Changes to a minibinder against a CBS domain-containing protein

The target is a CBS domain-containing protein from Planctomycetaceae.

Target sequence: MMQVRVRDLMTANPVSVCLGTTLQAAAEQMVQAEASEIYVVDELRRLIGVVPEYDLLKYHLTHNHLAAPIDSLMYVQIESLSPDDDALQLAPLFRDRRNSCMAVTENGQLVGKLSCRDLFRVMLTLDAIAEPEQPSEPGMMKNEVAHSPASTINPPHLSRYGTSINRLQLNTSSGK

Starting binder sequence: DAARRERRFYSRPLIALIRSFAEQGNAVHVKRAWRFLEELHDGDLSEVENQAGLAEARRLYREALRQ

The two are predicted to dock like this:
């Protein structure tokens, strides 16, 4: 019933580079944008992959250079969101995957990103405008928040931040 | 500077929430969200005039006032 669309919360036009860009150039653009990840697109701006900032740092610490193409490090086959998705239903996905951000695509093209911080921002905003709670229901979550609901289903294609190279992009493939 | 960060933190989600509350017919929360947005900006919304959805949020607030 309550719906807040991803397009209304997302950061539009997140920092991205094309396939074949060096890790050095990508890292420089990511740092200049103050982003925590860099997206990889093709000439049609279709989303191809993503590299989190930690993976760039780890690569540099391990190899002492960033001369390799970003293709060699990026995660492919990453789950993306639609601008029309209900953002309030997405919190379990971010929690279970420990993702800091997810790409938003429209017809395969990168149009935005939505972060866990964005979700927290909307939830904190709801708290700020809500009426004070009244203790009126026994067993309300205030008294019984001893466990989280176990209703989330992990998306099968979303990996943790391990090494994932040359995976295919997947759009909205997570079930409920 | 701290005030600027707070305005940036809440303004976009407030604008988004106004649409959602209006779609639910919740005029009370539409008005609450708009008043909070105004308080953040001390009544001067010039900083967010370019935010997507602000014009619609203002129209929805005016509609909520009639209810």
């Amino acid at each position: 019933m309550m719906q807040v669309r991803v397009r209304d919360l997302m950061t539009a036009n997140p920092v991205s580079v094309c396939l074949g860009t060096t890790l050095q150039a990508a890292a420089e653009q990511m740092v200049q944008a103050e982003a925590s990840e860099i997206y990889v697109v093709d000439e049609l701006r279709r989303l191809i992959g993503v590299v989190p900032e930690y993976d760039l740092l780890k690569y540099h610490l391990t190899h002492n250079h960033l001369a390799a193409p970003i293709d060699s490090l990026m995660y492919v086959q990453i789950e993306s969101l639609s601008p029309d998705d209900d953002a309030l239903q997405l919190a379990p996905l971010f929690r279970d995957r420990r993702n800091s951000c997810m790409a938003v695509t429209e017809n395969g093209q990168l149009v935005g990103k939505l972060s866990c911080r964005d979700l927290f921002r909307v939830m904190l905003t709801l708290d700020a405008i809500a009426e004070p709670e009244q203790p009126s229901e026994p067993g309300m979550m205030k008294n019984e928040v001893a466990h989280s609901p176990a209703s989330t289903i992990n998306p099968p294609h979303l990996s943790r931040y391990g090494t994932s190279i040359n995976r295919l992009q997947l759009n909205t493939s997570s079930g409920k | 500077d701290a005030a600027r960060r707070e305005r940036r933190f809440y303004s976009r989600p407030l604008i988004a929430l106004i649409r959602s509350f209006a779609e639910q017919g919740n005029a009370v929360h539409v008005k609450r969200a708009w008043r909070f947005l105004e308080e953040l900006h001390d009544g001067d919304l010039s900083e967010v005039e370019n935010q997507a959805g602000l014009a619609e949020a203002r129209r929805l607030y005016r509609e909520a006032l009639r209810q």

All structures and all gains or losses in binding are computational predictions, and none has been checked by experiment.

The first mutant is L14A/A16E/S20R/F36S. Binder Leu14, Ala16 and Phe36 rest on target Thr125, Asp8 and Ala128/Ile129, respectively, and Ser20 hydrogen-bonds to the backbone of target Gln3. The changes yield a binder predicted to grip less firmly than the starting design, which remains the running best. No reliable pose emerges, and no single change can be blamed.

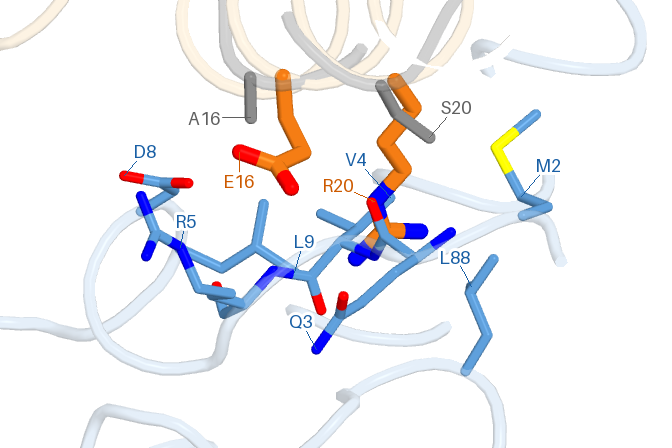
S20R and A16E near target Gln3, Arg5 and Asp8, with old side chains gray, new ones orange and target residues blue. Throughout, dashed lines are the polar contacts of just the one model drawn; the text goes by what most predictions agree on, which may be fewer bonds.

L14S alone replaces the binder leucine lying against target Thr125. Computed scoring places it above the running best, and it is carried forward. Ser14 only grazes target Thr125 and Ile129, and binder Phe21 loses target Ile129, so the contacts do not explain the gain.

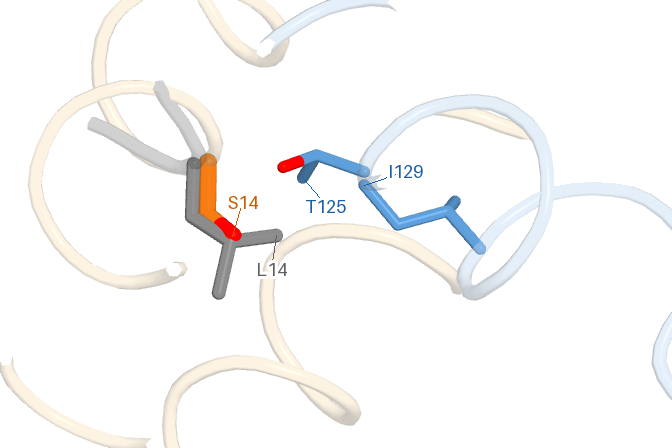
L14S beside target Thr125 and Ile129.

R32F alters an arginine in the binder's second helix that brushes target Ile129, Ala130 and Glu131. The complex is predicted to bind far less tightly than the running best. Its pose is unresolved, but a flexible cation may suit the acidic surroundings of target Glu131 better than an aromatic ring.

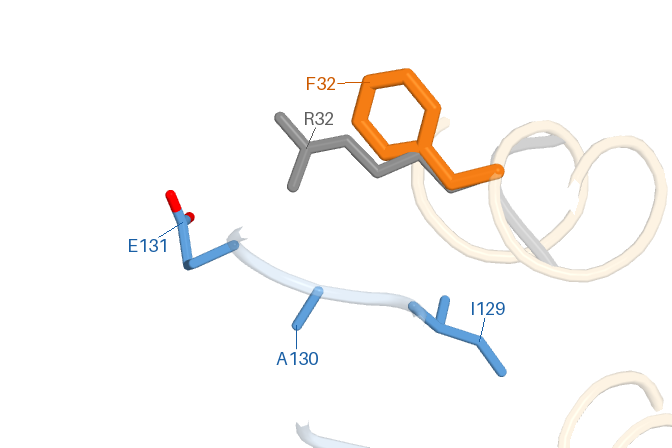
R32F beside target Ile129, Ala130 and Glu131.

L17Q replaces a first-helix leucine seated on the helical target residues Val122, Thr125 and Leu126. The mutant is expected to bind far less strongly. It has no dependable pose, plausibly because a polar amide is costly to bury on this largely nonpolar patch.

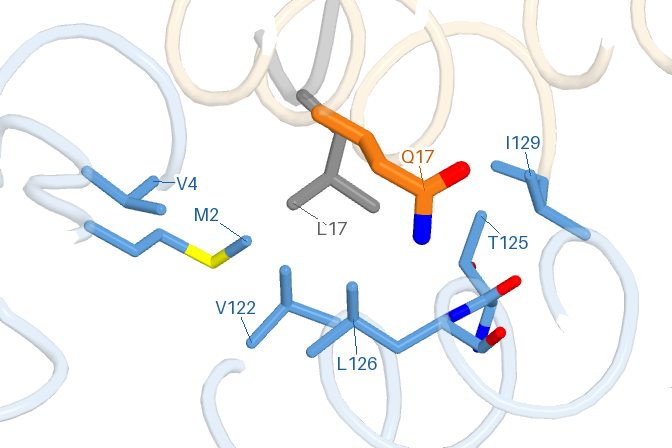
L17Q among target Val122, Thr125 and Leu126.

R12H/L17S/S20R changes the same leucine along with binder Arg12 and Ser20, which touch target Leu9 and Met2 and hydrogen-bond to the backbone at target Met10 and Gln3, respectively. It yields a binder with a much weaker predicted grip. No pose is trustworthy, though losing Leu17 may again contribute.

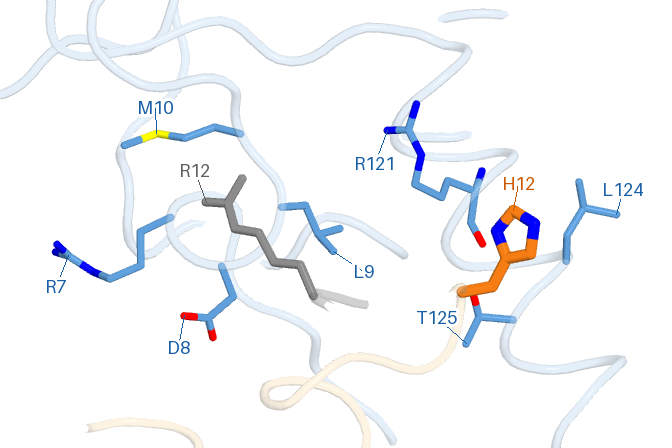
R12H near target Asp8, Leu9 and Met10.

R32V shortens the binder arginine at the edge of target Ile129 to Glu131. Its computed binding falls below the running best. In a shifted pose, Val32 meets target Tyr161 and binder Arg12 approaches target Arg121. Repulsion between these arginines may add to the cost of losing the charge at position 32.

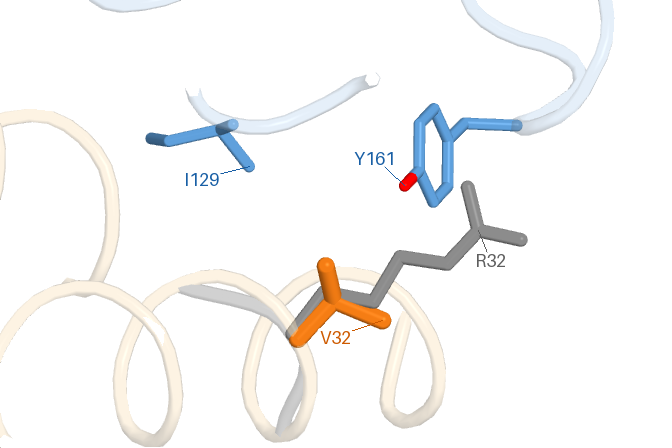
R32V with target Ile129 and Tyr161.

In P13Q/A16Y/E23T/F36W, binder Pro13 starts on target Arg121, Val122 and Thr125, Ala16 on target Asp8, and Phe36 on target Ala128 and Ile129. Glu23 has no steady partner. The modelled complex binds far less tightly than the running best. It cannot be placed reliably, and either added polarity at 13 or added bulk at 16 and 36 could be responsible.

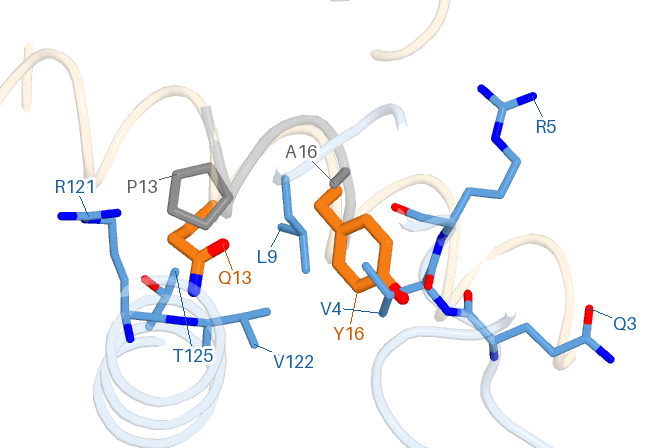
P13Q and A16Y near target Val4, Leu9, Arg121 and Val122.

S14L/A16K/L17Y restores binder Leu14, where serine skims target Thr125 and Ile129, and enlarges Ala16, on target Asp8, and Leu17, on target Val122, Thr125 and Leu126. Its predicted binding is judged far worse. No clear pose results; lysine and tyrosine may crowd the face of the first helix.

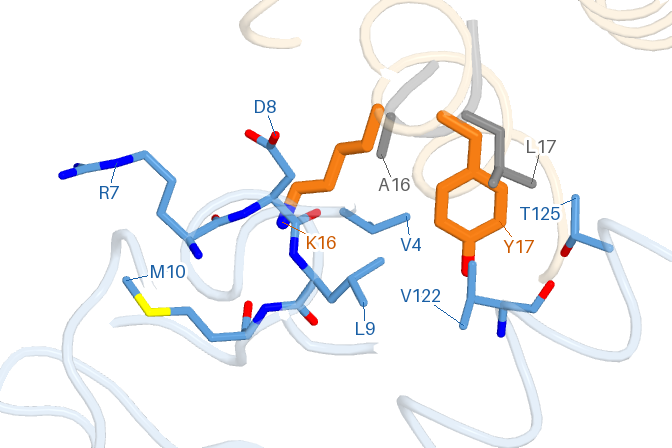
L17Y and A16K near target Val4, Asp8 and Val122.

F9S/R12M/Q24F changes binder Phe9, on target Arg121 and Leu124, Arg12, on target Leu9 and the Met10 backbone, and Gln24, on target Met2. The mutant is expected to bind less strongly. Ser9 hydrogen-bonds to target Arg121, Met12 keeps only target Leu9, and Phe24 covers target Met1 and Met2. The lost backbone bond, or the departure of binder Tyr10 and Pro13 from target Thr125, may outweigh the additions.

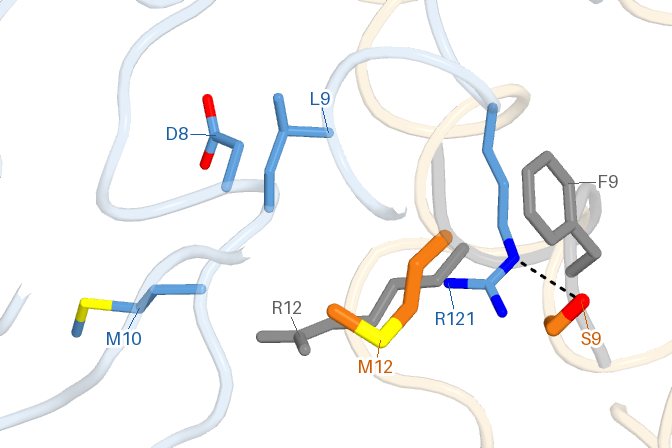
R12M and F9S with target Leu9, Met10 and Arg121.

Y10N/F21V/E23N/Q24F removes the rings of binder Tyr10, on target Leu124 and Thr125, and Phe21, on target Met2 and Leu126. It also changes the unengaged Glu23 and Gln24, beside target Met2. The resulting binder is predicted to grip far less firmly. Without a credible pose, lost aromatic packing is only a possible cause.

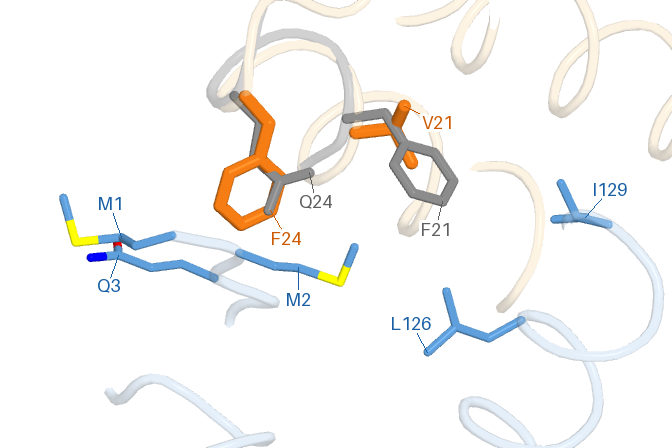
Q24F and F21V near target Met1, Met2 and Leu126.

F9E/Y10N/R19Q replaces binder Phe9 and Tyr10, which together cover target Arg121, Leu124 and Thr125, and Arg19, which lies against the like-charged target Arg5. Computed scoring places it far below the running best. The pose is uncertain, but any relief of repulsion seems too small to offset losing both rings.

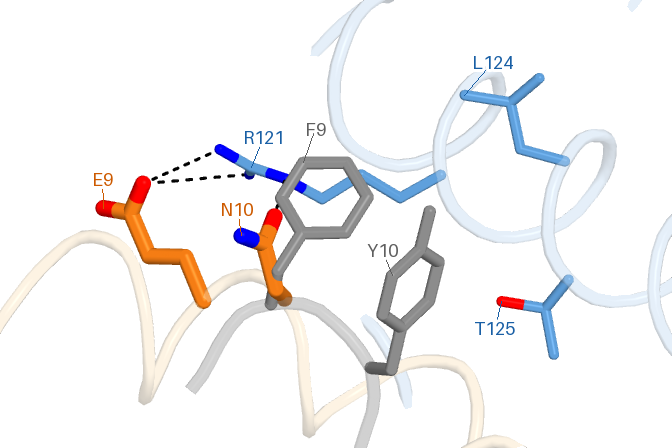
Y10N and F9E with target Arg121, Leu124 and Thr125.

E23A/H29I/L54F changes residues in the binder's first, second and fourth helices, none in steady contact with the target. The complex is predicted to bind more tightly and becomes the running best. In a shifted pose, Ile29 reaches target Leu168, Ala23 grazes target Arg5, and Phe54 has no steady partner. Binder Ala16 gains target Leu9, while Ser20 trades its hydrogen bond to target Gln3 for bonds to Arg5 and Asp8. New nonpolar contact may help, although no change is isolated.

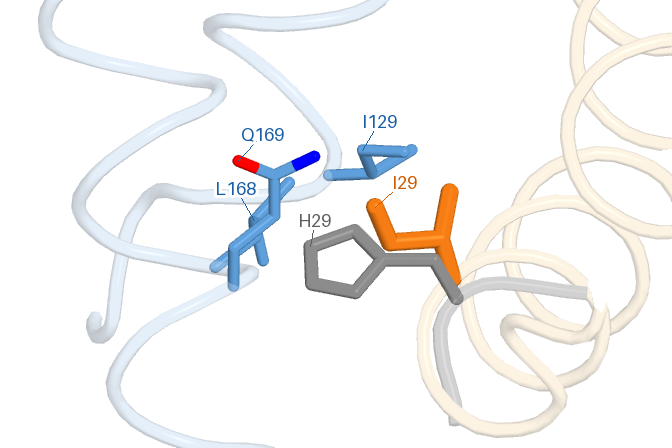
H29I with target Ile129, Leu168 and Gln169.

In P13L/S14F/I29F/F36M, binder Pro13 starts on target Arg121, Val122 and Thr125, Ser14 just reaches Thr125, Ile29 meets target Leu168, and Phe36 covers target Thr125, Ala128 and Ile129. Predicted binding is judged better, and all the changes are kept. The binder moves, setting Leu13 on target Leu9, Val122 and Thr125, Phe14 on target Thr125, Phe29 on target Ile129 and Ala130, and Met36 on target Ala128 and Ile129. Binder Glu6 gains a salt bridge to target Arg121, while Phe9 and Tyr10 leave target Leu124. The gain may reflect fuller nonpolar packing across the two target helices.

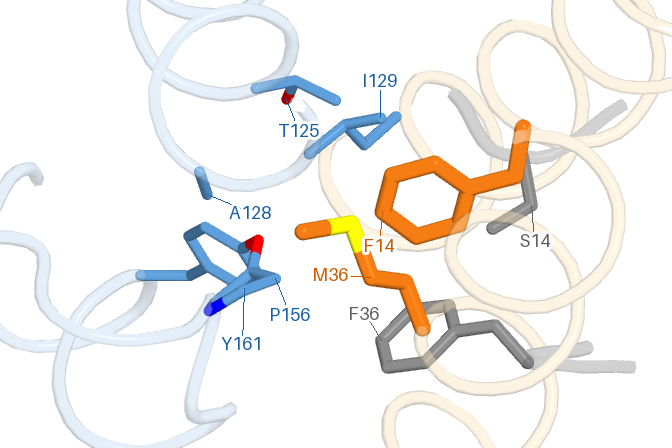
F36M and S14F with target Thr125, Ala128 and Ile129.

A2E/F9M/L13E/R32S changes the binder's unengaged Ala2, along with Phe9, on target Leu9, Asp118 and Arg121, and Leu13, on target Leu9, Val122 and Thr125. Binder Arg32 now bonds to the backbone of target Ile129 and Glu131 and pairs with Glu133. The mutant is expected to bind far less strongly. No reliable pose is found; burying a charge at 13 and removing the arginine's bonds could both be costly.

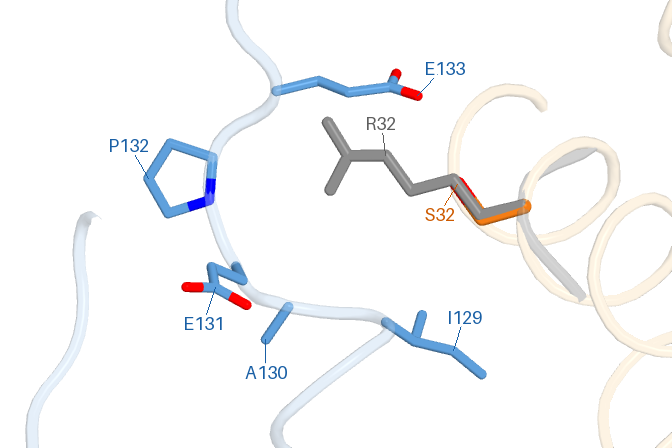
R32S near target Ile129, Glu131 and Glu133.

A3F/F9N/L17Y/L40F alters binder Phe9 again, with Leu17, now on target Val4 and Leu126, and the noncontacting Ala3 and Leu40. It yields a binder with a far weaker predicted grip. Asn9 only skims target Arg121, and neither new phenylalanine engages. Tyr17 spreads onto target Met2 and Ile129 and hydrogen-bonds to Thr125, which binder Leu13 leaves as the pose shifts. The tyrosine may disturb its neighbors, compounding the loss of Phe9.

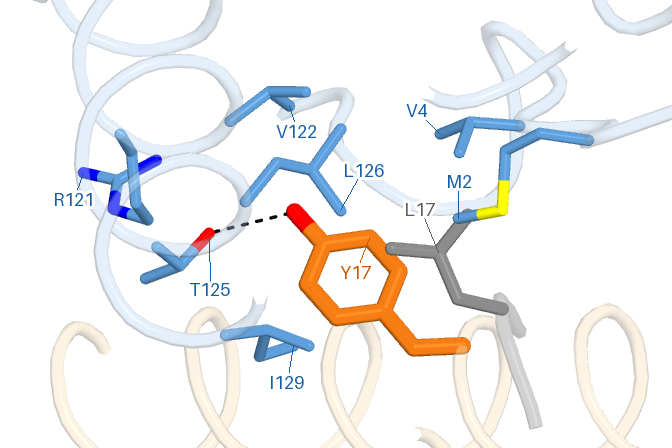
L17Y among target Met2, Val4, Thr125, Leu126 and Ile129.

F9S/A16T/Q24E/M36K changes the same Phe9 with binder Ala16, on target Val4 and Asp8, Gln24, on target Met2, and Met36, on target Ala128 and Ile129. Computed scoring puts it far below the running best. In the altered pose, Ser9, Thr16 and Lys36 retain only target Arg121, Asp8 and Ala128, respectively. Glu24 gains a hydrogen bond to the target Met2 backbone, apparently too little to repay the lost nonpolar contact.

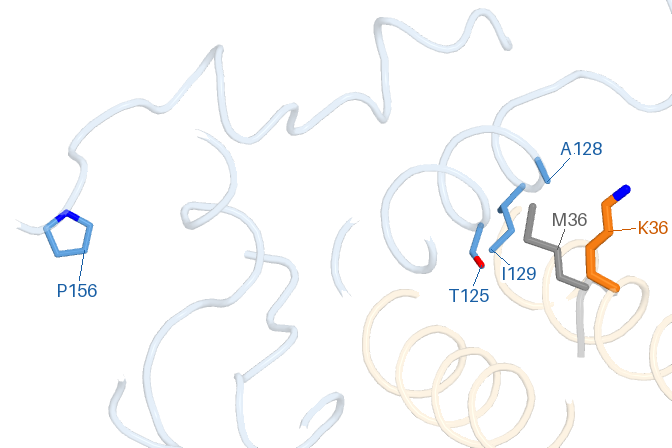
M36K with target Thr125, Ala128 and Ile129.

R19M/R32Q/M36E/L40Y replaces binder Arg19, near target Arg5, Arg32, bonded to target Ile129, Glu131 and Glu133, Met36, on target Ala128 and Ile129, and the unengaged Leu40. The modelled complex binds far less tightly. Gln32 keeps the backbone bonds but not the salt bridge, Glu36 lies on the methionine's nonpolar partners, Met19 brushes target Met2, and Tyr40 makes no steady contact. The pose shifts, and binder Arg12 loses its bond to target Met10. A more negative second helix probably suits the nearby acidic target loop poorly.

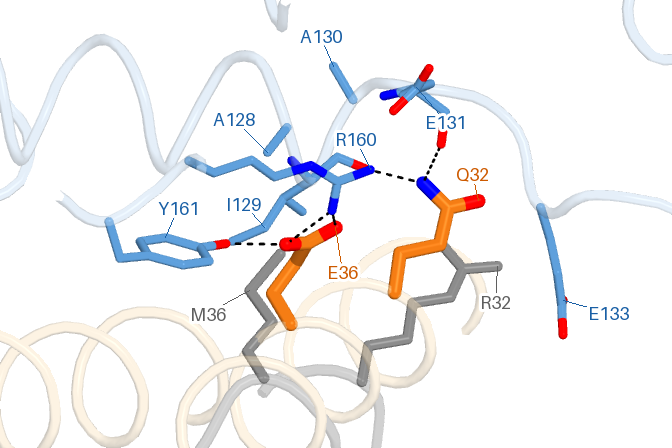
R32Q and M36E with target Ala128, Ile129, Glu131 and Glu133.

The best design overall carries P13L/L14F/E23A/H29F/F36M/L54F relative to the start and is predicted to bind far better than that design.

Final binder sequence: DAARRERRFYSRLFIALIRSFAAQGNAVFVKRAWRMLEELHDGDLSEVENQAGFAEARRLYREALRQ

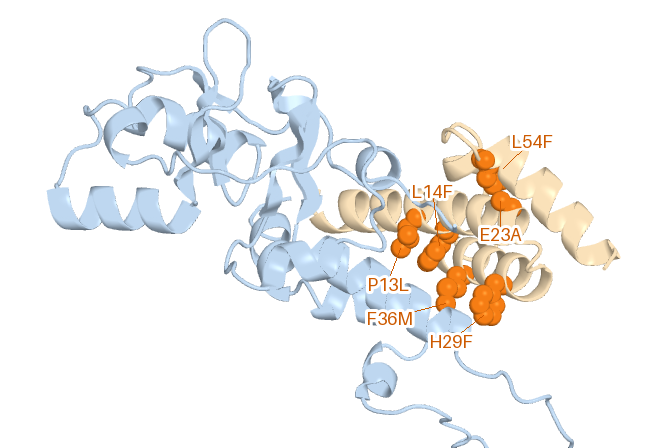
The final complex, with the target pale blue, the binder pale orange and side chains that differ from the start as orange spheres.

The predictions favor a nonpolar face on the binder's first helix, with Phe9, Leu13, Ala16, Leu17 and Phe21 covering target Met2, Val4, Leu9 and the helix from Asp118 to Ile129. On the second helix, they favor nonpolar Phe29 and Met36 around target Ile129, and Arg32 reaching the target backbone and Glu133. Binder Glu6 and Arg35 add salt bridges, and Arg12 and Ser20 bond to the target backbone. Leu17 and Arg32 are supported by single changes, whereas the other preferences are inferred from grouped changes or modelled contacts. Position 14 shows no simple size preference, since both serine and phenylalanine appear in improved mutants. The predictions argue against polar residues or tyrosine at 17 and against replacing Arg32. Less certainly, they disfavor polar residues at 9 and 13, larger ones at 16, and a charge at 36.